Student: The target is a type II toxin-antitoxin system HicB family antitoxin from Leptospira.

Target sequence: MSHSSSIIPIHAKEFFSNNNGKILSLPVLVYRISDDEDHLIYVEVLSYGILGSGRDFQEAVDDLIETLKLYIEKVSSTPKIISVTQSSDVKIEKYKELFFKEKLNASGDNSNSKNIDELKSIDPTKLQIAI

Starting minibinder: MKKRMDEFMIKAVEEGMEKNKDNPEVLEGLNIILEKVKSGEIKDFRELRQEASRLIPGHQEFAKIKNKHSKEFLDKAIKESLQ

Predicted structure:
Amino acid sequence: MSHSSSIIPIHAKEFFSNNNGKILSLPVLVYRISDDEDHLIYVEVLSYGILGSGRDFQEAVDDLIETLKLYIEKVSSTPKIISVTQSSDVKIEKYKELFFKEKLNASGDNSNSKNIDELKSIDPTKLQIAI
Amino acid sequence: MKKRMDEFMIKAVEEGMEKNKDNPEVLEGLNIILEKVKSGEIKDFRELRQEASRLIPGHQEFAKIKNKHSKEFLDKAIKESLQ
Repeated sequence: MSHSSSIIPIHAKEFFSNNNGKILSLPVLVYRISDDEDHLIYVEVLSYGILGSGRDFQEAVDDLIETLKLYIEKVSSTPKIISVTQSSDVKIEKYKELFFKEKLNASGDNSNSKNIDELKSIDPTKLQIAI
Repeated sequence: MKKRMDEFMIKAVEEGMEKNKDNPEVLEGLNIILEKVKSGEIKDFRELRQEASRLIPGHQEFAKIKNKHSKEFLDKAIKESLQ
């Protein structure tokens, strides 16, 4: 039997972006992969499918923050429409299972300007973590 | 899972090379990164991002490419477990 990988969910968290009083809730799934020999921790912002990884939670969050900064900088500097795709349904369902929340709103039609404007409003240096 | 992760990291570097084929300084940095992935010196996507920020001028495009390929790697692994 070929070995297959599976998500091992650890936490479902909310990060909050507060930009001039406009608060944006970011659903974040923290997970591992079952056959990962390095035991990496993944943190993923489910609204945009942007993720970081590390040897522990803080390292993964730092990687996520750096990836967000660079991603937002690239999106802001590019005149072309950039598609932003939320995370897979499996990850969204695992998040809902952990936190009993229905806040992650998948919008396949929100792939362009609306999602880009929302993403640009995030200040990664001021994200607040809720339990 | 490690061999598959290396394959996806290589794909990310190769996409970066194609997108920067007219920039020899960026190509030089990406070639160094490619060799480090193949040798095992770069072990995961976080290390890939760190090395890119050190070696590549204008590495912001690579952060997008890295996120795309790490997401595809994880999504592929998960999809296979659902079958």

All structures and outcomes here come from computer predictions, not measurements. What does K66V do in the binder?

Tutor: It is predicted to weaken binding. Lys66, on binder helix 4, hydrogen-bonds to the target's Thr67, which a short, nonpolar valine side chain cannot do. That may matter, but the variant cannot be placed reliably on the target, so its contacts are unknown.

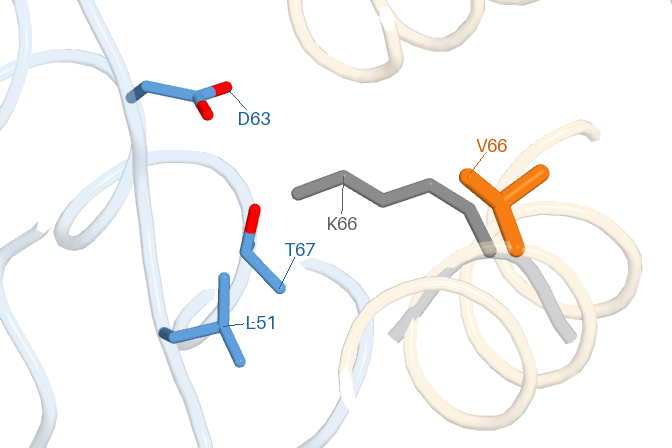
K66V overlaid on the earlier pose, with the old side chain gray, the new one orange, and target Leu51, Asp63 and Thr67 blue. The close-ups each come from a single predicted structure, whose polar contacts are dashed; the text counts only contacts that most of the models share.

Student: What about L74F with A77G?

Tutor: The pair is predicted to bind more weakly than the start. On helix 4, Leu74 rests against target Ile33, Tyr42 and Leu51, while Ala77 grazes target Ser5. Phenylalanine adds bulk and glycine can loosen a helix, but the new arrangement is uncertain and this round cannot separate their effects.

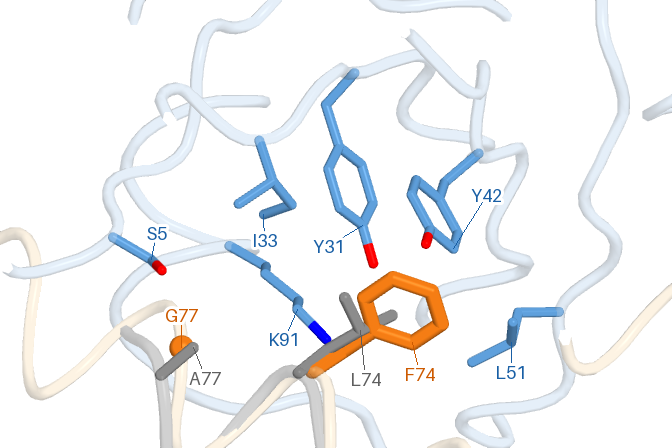
L74F and A77G overlaid on the earlier pose, near target Ser5, Ile33, Tyr42 and Leu51.

Student: How does R49K fare?

Tutor: Predicted binding is weaker. Arg49, on binder helix 3, forms a salt bridge with target Asp63 and lies against Glu66. Lysine keeps the charge yet yields no dependable complex, suggesting that arginine's reach or its broad hydrogen-bonding tip matters.

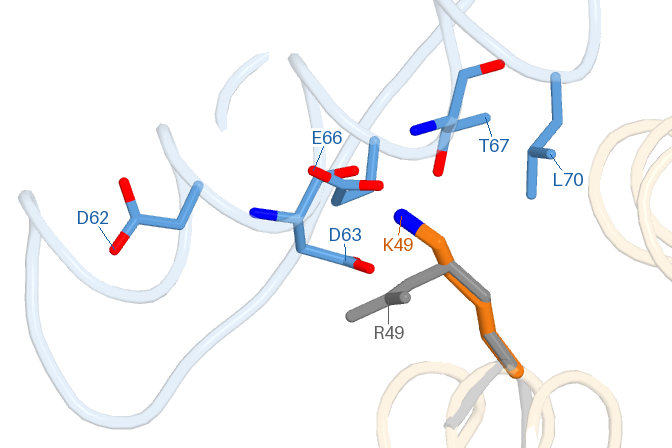
R49K overlaid on the earlier pose, near target Asp63, Glu66 and Leu70.

Student: And R49H?

Tutor: This too is predicted to bind more weakly than the start. Histidine is shorter and mostly uncharged, so it probably cannot replace the bridge to target Asp63, though its placement is unresolved.

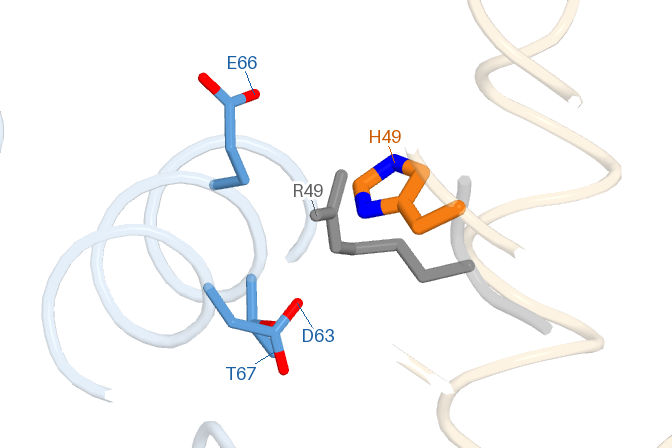
R49H with target Asp63, Glu66 and Thr67.

Student: What happens with K66T?

Tutor: Weaker binding is expected, so the start remains the best design so far. Threonine can form hydrogen bonds but, like valine, may be too short to reach target Thr67. Both also branch near the backbone, which helices disfavor. No trustworthy structure settles the cause.

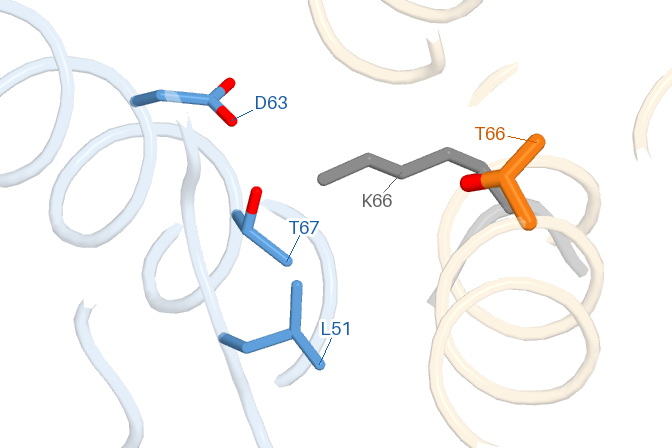
K66T beside target Leu51, Asp63 and Thr67.

Student: What does S70Q do?

Tutor: It is predicted to bind far more tightly, and becomes the best design so far. Ser70, midway along helix 4, hardly reaches target Leu51, whereas the longer glutamine settles against it, plausibly filling a gap. The bond from binder Lys66 to target Thr67 disappears, so this design evidently does not require it.

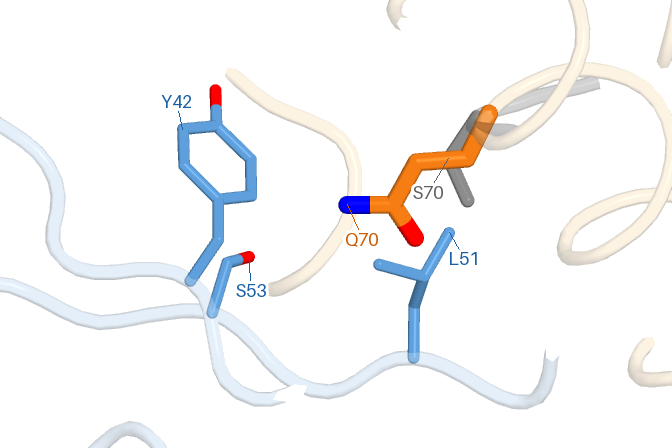
S70Q with target Tyr42, Leu51 and Ser53.

Student: With Gln70 in place, what does R49H do?

Tutor: Predicted binding becomes much weaker. Here binder Arg49 bridges to target Asp63 and touches both Glu66 and Leu70, while the histidine variant has no clear binding position. Gln70 apparently cannot make up for losing the arginine, which stays.

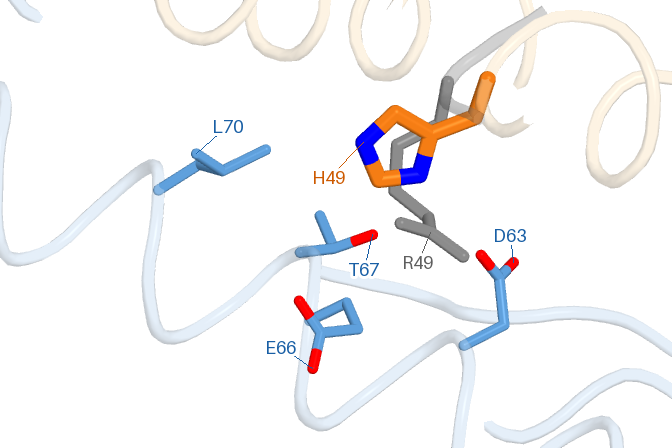
R49H near target Asp63, Glu66, Thr67 and Leu70.

Student: How about A77P?

Tutor: That variant is predicted to bind far more weakly and is dropped. Binder Ala77 only brushes target Ser5, so lost contact explains little. Proline lacks a backbone amide hydrogen and probably disrupts helix 4, although the complex is too uncertain to show this.

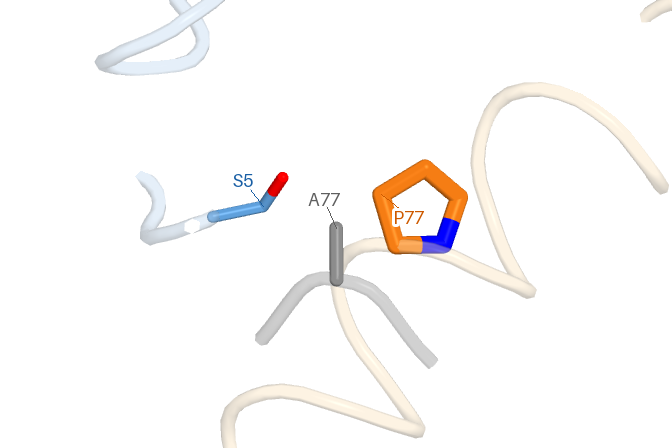
A77P beside target Ser5.

Student: What comes of K71R?

Tutor: Tighter binding is predicted, and the mutation is kept alongside S70Q. Lys71, on helix 4, touches target Gly49 and hydrogen-bonds to the Thr85 backbone. Arginine retains both, reaches target Leu51, and adds bonds to the Gln86 backbone and Thr85 side chain. Its multiple hydrogen-bond donors seem to suit this target loop, even as binder Gln60 loses its packing against target Glu73.

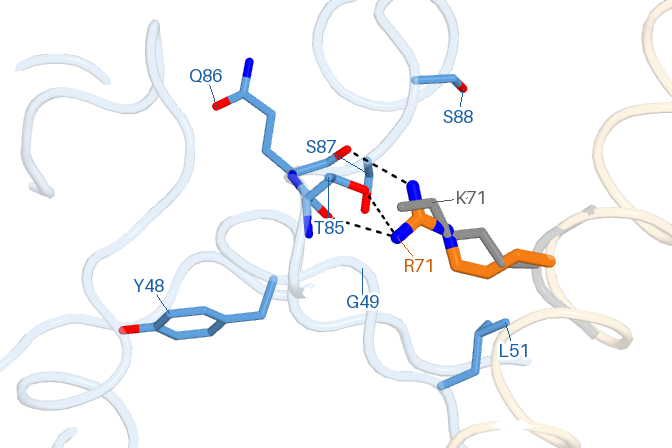
K71R with target Gly49, Leu51, Thr85 and Gln86.

Student: And L74V?

Tutor: Predicted binding is about the same, so Leu74 stays. Valine keeps target Ile33 and Tyr42 and trades Leu51 for Tyr31. Among other shifts, binder Glu61 gains a salt bridge to target Lys74, while binder Asn67 loses a hydrogen bond to target Tyr71. The changes may balance out.

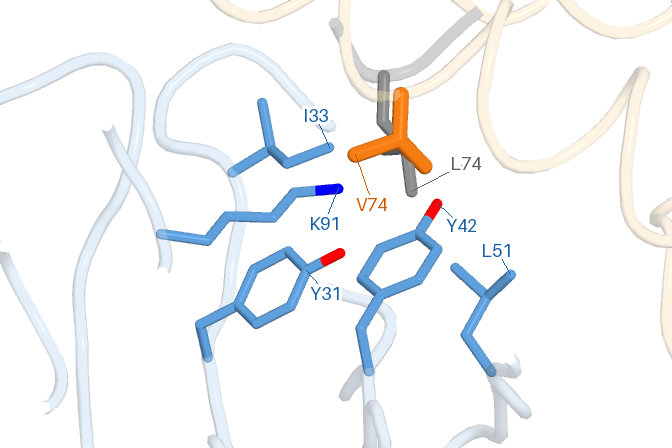
L74V among target Tyr31, Ile33, Tyr42 and Leu51.

Student: What is the effect of R46Y?

Tutor: It is expected to bind much more weakly and is set aside. Arg46, on binder helix 3, lies against target Glu59 and Asp63 and forms a salt bridge with Glu59, despite the target's positive Arg55 nearby. Tyrosine gives no reliable arrangement. Losing the attraction to this acidic patch probably costs more than removing the repulsion saves.

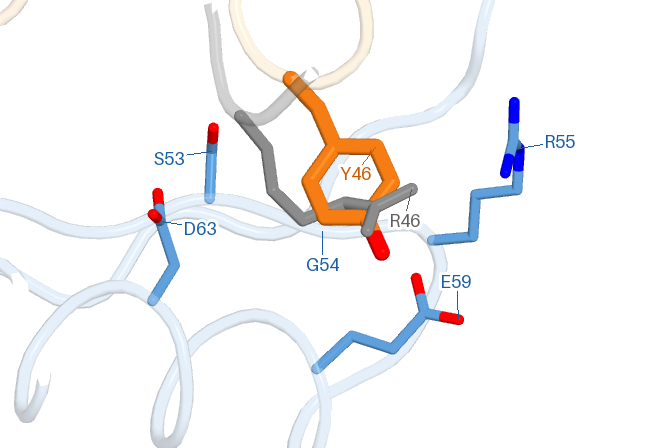
R46Y near target Arg55, Glu59 and Asp63.

Student: How does I78W turn out?

Tutor: It is predicted to bind more tightly, giving a new best design so far. Ile78, late in helix 4, touches only target Ile7 in this design. Tryptophan also reaches Leu29, Tyr31, Val90, Lys91 and Lys94, so its broad ring likely covers a patch of hydrophobic residues and lysine carbon chains. Nearby packing shifts, and binder Ser81 gains a hydrogen bond to the target's Ile7 backbone.

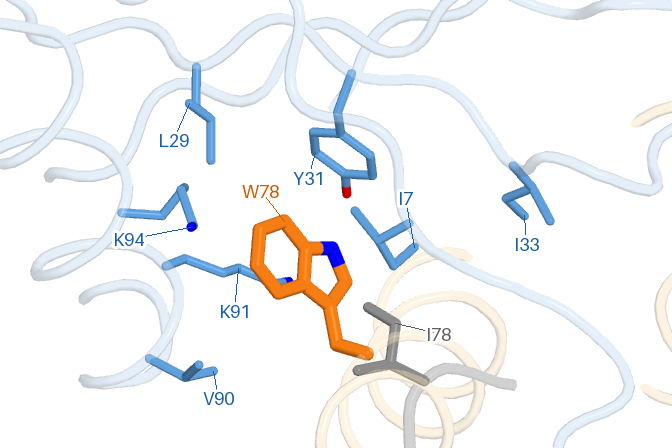
I78W with target Ile7, Leu29, Tyr31, Val90, Lys91 and Lys94.

Student: What about L74F together with A77I?

Tutor: Much weaker binding is predicted, and neither is kept. Binder Leu74 now sits against target Tyr31, Tyr42 and Leu51, with Ala77 just skimming target Ser5, Ile7 and Ile33. Enlarging two neighbors on one helix face could crowd the interface, but there is no dependable structure, and neither mutation can be singled out here.

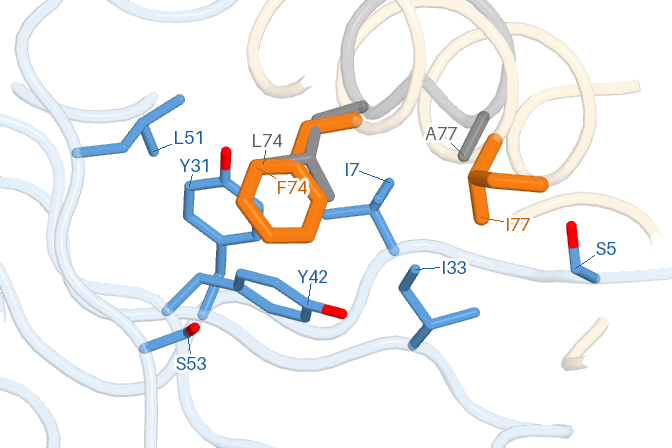
L74F and A77I overlaid on the earlier pose, near target Ile7, Tyr31, Ile33, Tyr42 and Leu51.

Student: And K64A with L82Y?

Tutor: This pair is predicted to bind more tightly, and both carry forward. At the end of helix 4, Leu82 touches target Val90. Tyrosine keeps that contact, adds Ile7 and Lys94, and hydrogen-bonds to the Ile7 backbone. Earlier in the helix, shortening Lys64 to alanine preserves contact with target Tyr71 but gives up target Ile82. The tyrosine's contacts offer a plausible explanation, but neither mutation is tested alone.

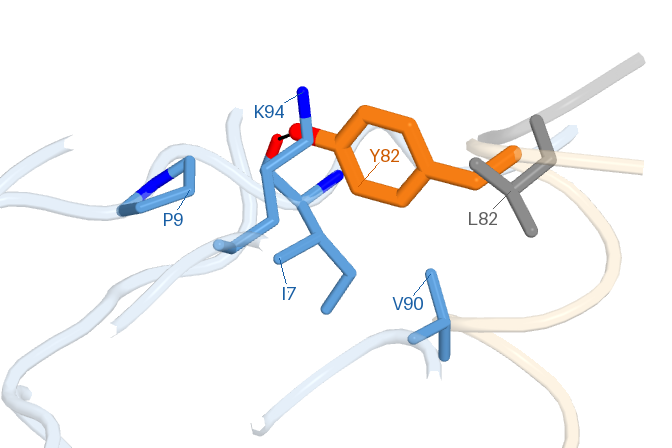
L82Y with target Ile7, Pro9, Val90 and Lys94.

Student: What does W78Y do?

Tutor: It weakens predicted binding, so Trp78 remains. Tyrosine holds on to target Ile7 and Val90 but loses Leu29, Tyr31, Lys91 and Lys94, and binder Ser81 loses its bond to the target's Ile7 backbone. The size of the aromatic ring system appears to matter.

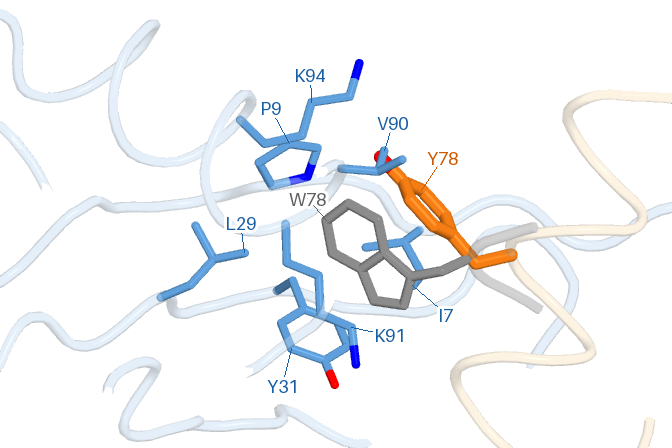
W78Y among target Ile7, Leu29, Tyr31, Val90 and Lys94.

Student: How does A77V compare?

Tutor: Expected binding is essentially unchanged, and Ala77 stays. The alanine now touches target Ile7. Valine adds Ile33, while binder Met1 loses contact with target Ser5. There seems to be room for a slightly larger side chain, with no evident benefit.

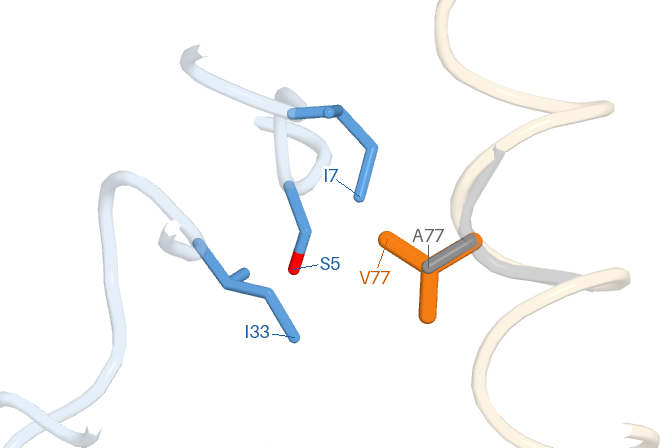
A77V beside target Ser5, Ile7 and Ile33.

Student: What about K2R with E61D?

Tutor: The pair is predicted to bind about as tightly as the best design so far, and is not adopted. On binder helix 1, Lys2 scarcely meets target Asp38, while arginine forms a salt bridge with it. On helix 4, aspartate keeps Glu61's contact with target Lys74 and adds a salt bridge. Such bridges may bring little at the interface's edges, where water competes for the charges.

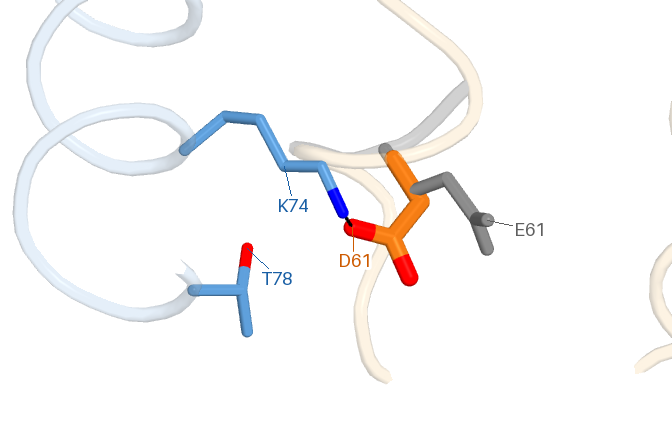
E61D with target Lys74 and Thr78.

Student: And L74F on its own?

Tutor: Predicted binding holds roughly level, so leucine is retained. Phenylalanine keeps target Tyr31, Tyr42 and Leu51 and adds Ile7 and Ile33, but binder Gln70 loses a hydrogen bond to target Ser53. This tolerance hints that the earlier pairs suffer from the mutation at binder position 77, or from the combination, although those rounds start from different designs.

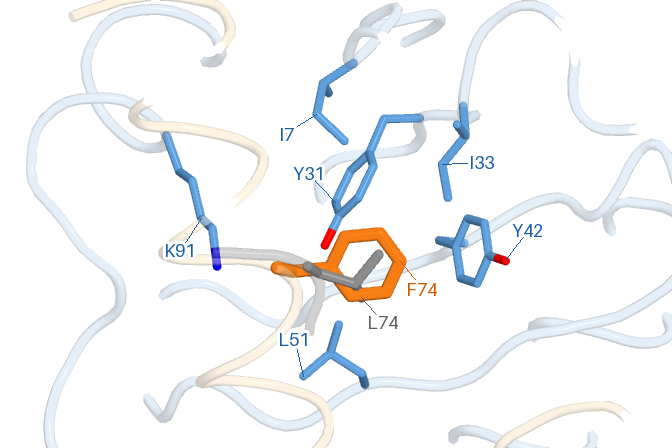
L74F among target Ile7, Tyr31, Ile33, Tyr42 and Leu51.

Student: Which design is best overall?

Tutor: The one carrying K64A, S70Q, K71R, I78W and L82Y, which is predicted to bind far more tightly than the start, with a confidently modelled interface.

Final sequence: MKKRMDEFMIKAVEEGMEKNKDNPEVLEGLNIILEKVKSGEIKDFRELRQEASRLIPGHQEFAAIKNKHQREFLDKAWKESYQ

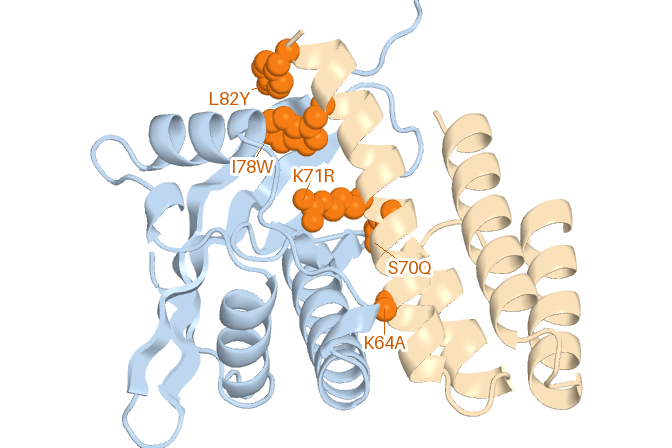
The whole final complex, with the target pale blue, the binder pale orange, and side chains that differ from the start as orange spheres.

Student: So what does this target want from a binder?

Tutor: The predictions favor an interface carried by helix 4 and supported by two arginines on helix 3. Those are Arg46 and Arg49, which pair with target Glu59 and Asp63. In the middle of helix 4, they favor long polar side chains: Gln70 to reach target Leu51 and Ser53, and Arg71 to hydrogen-bond with the target loop at Thr85 and Gln86.

Farther along, the preference turns hydrophobic. Binder position 74 accepts leucine, valine or phenylalanine about equally, and position 77 accepts alanine or valine. Position 78 does best with tryptophan, spanning the target patch around Ile7, Tyr31 and Val90. Binder Tyr82 extends that coverage and is favored together with Ala64.

The predictions argue against replacing either helix 3 arginine, even with lysine at 49, and against proline at 77, a smaller ring at 78, or pairing Phe74 with glycine or isoleucine at 77. They also disfavor valine or threonine at binder position 66, at least in the starting design, and show no clear reward for the extra salt bridges at the edges.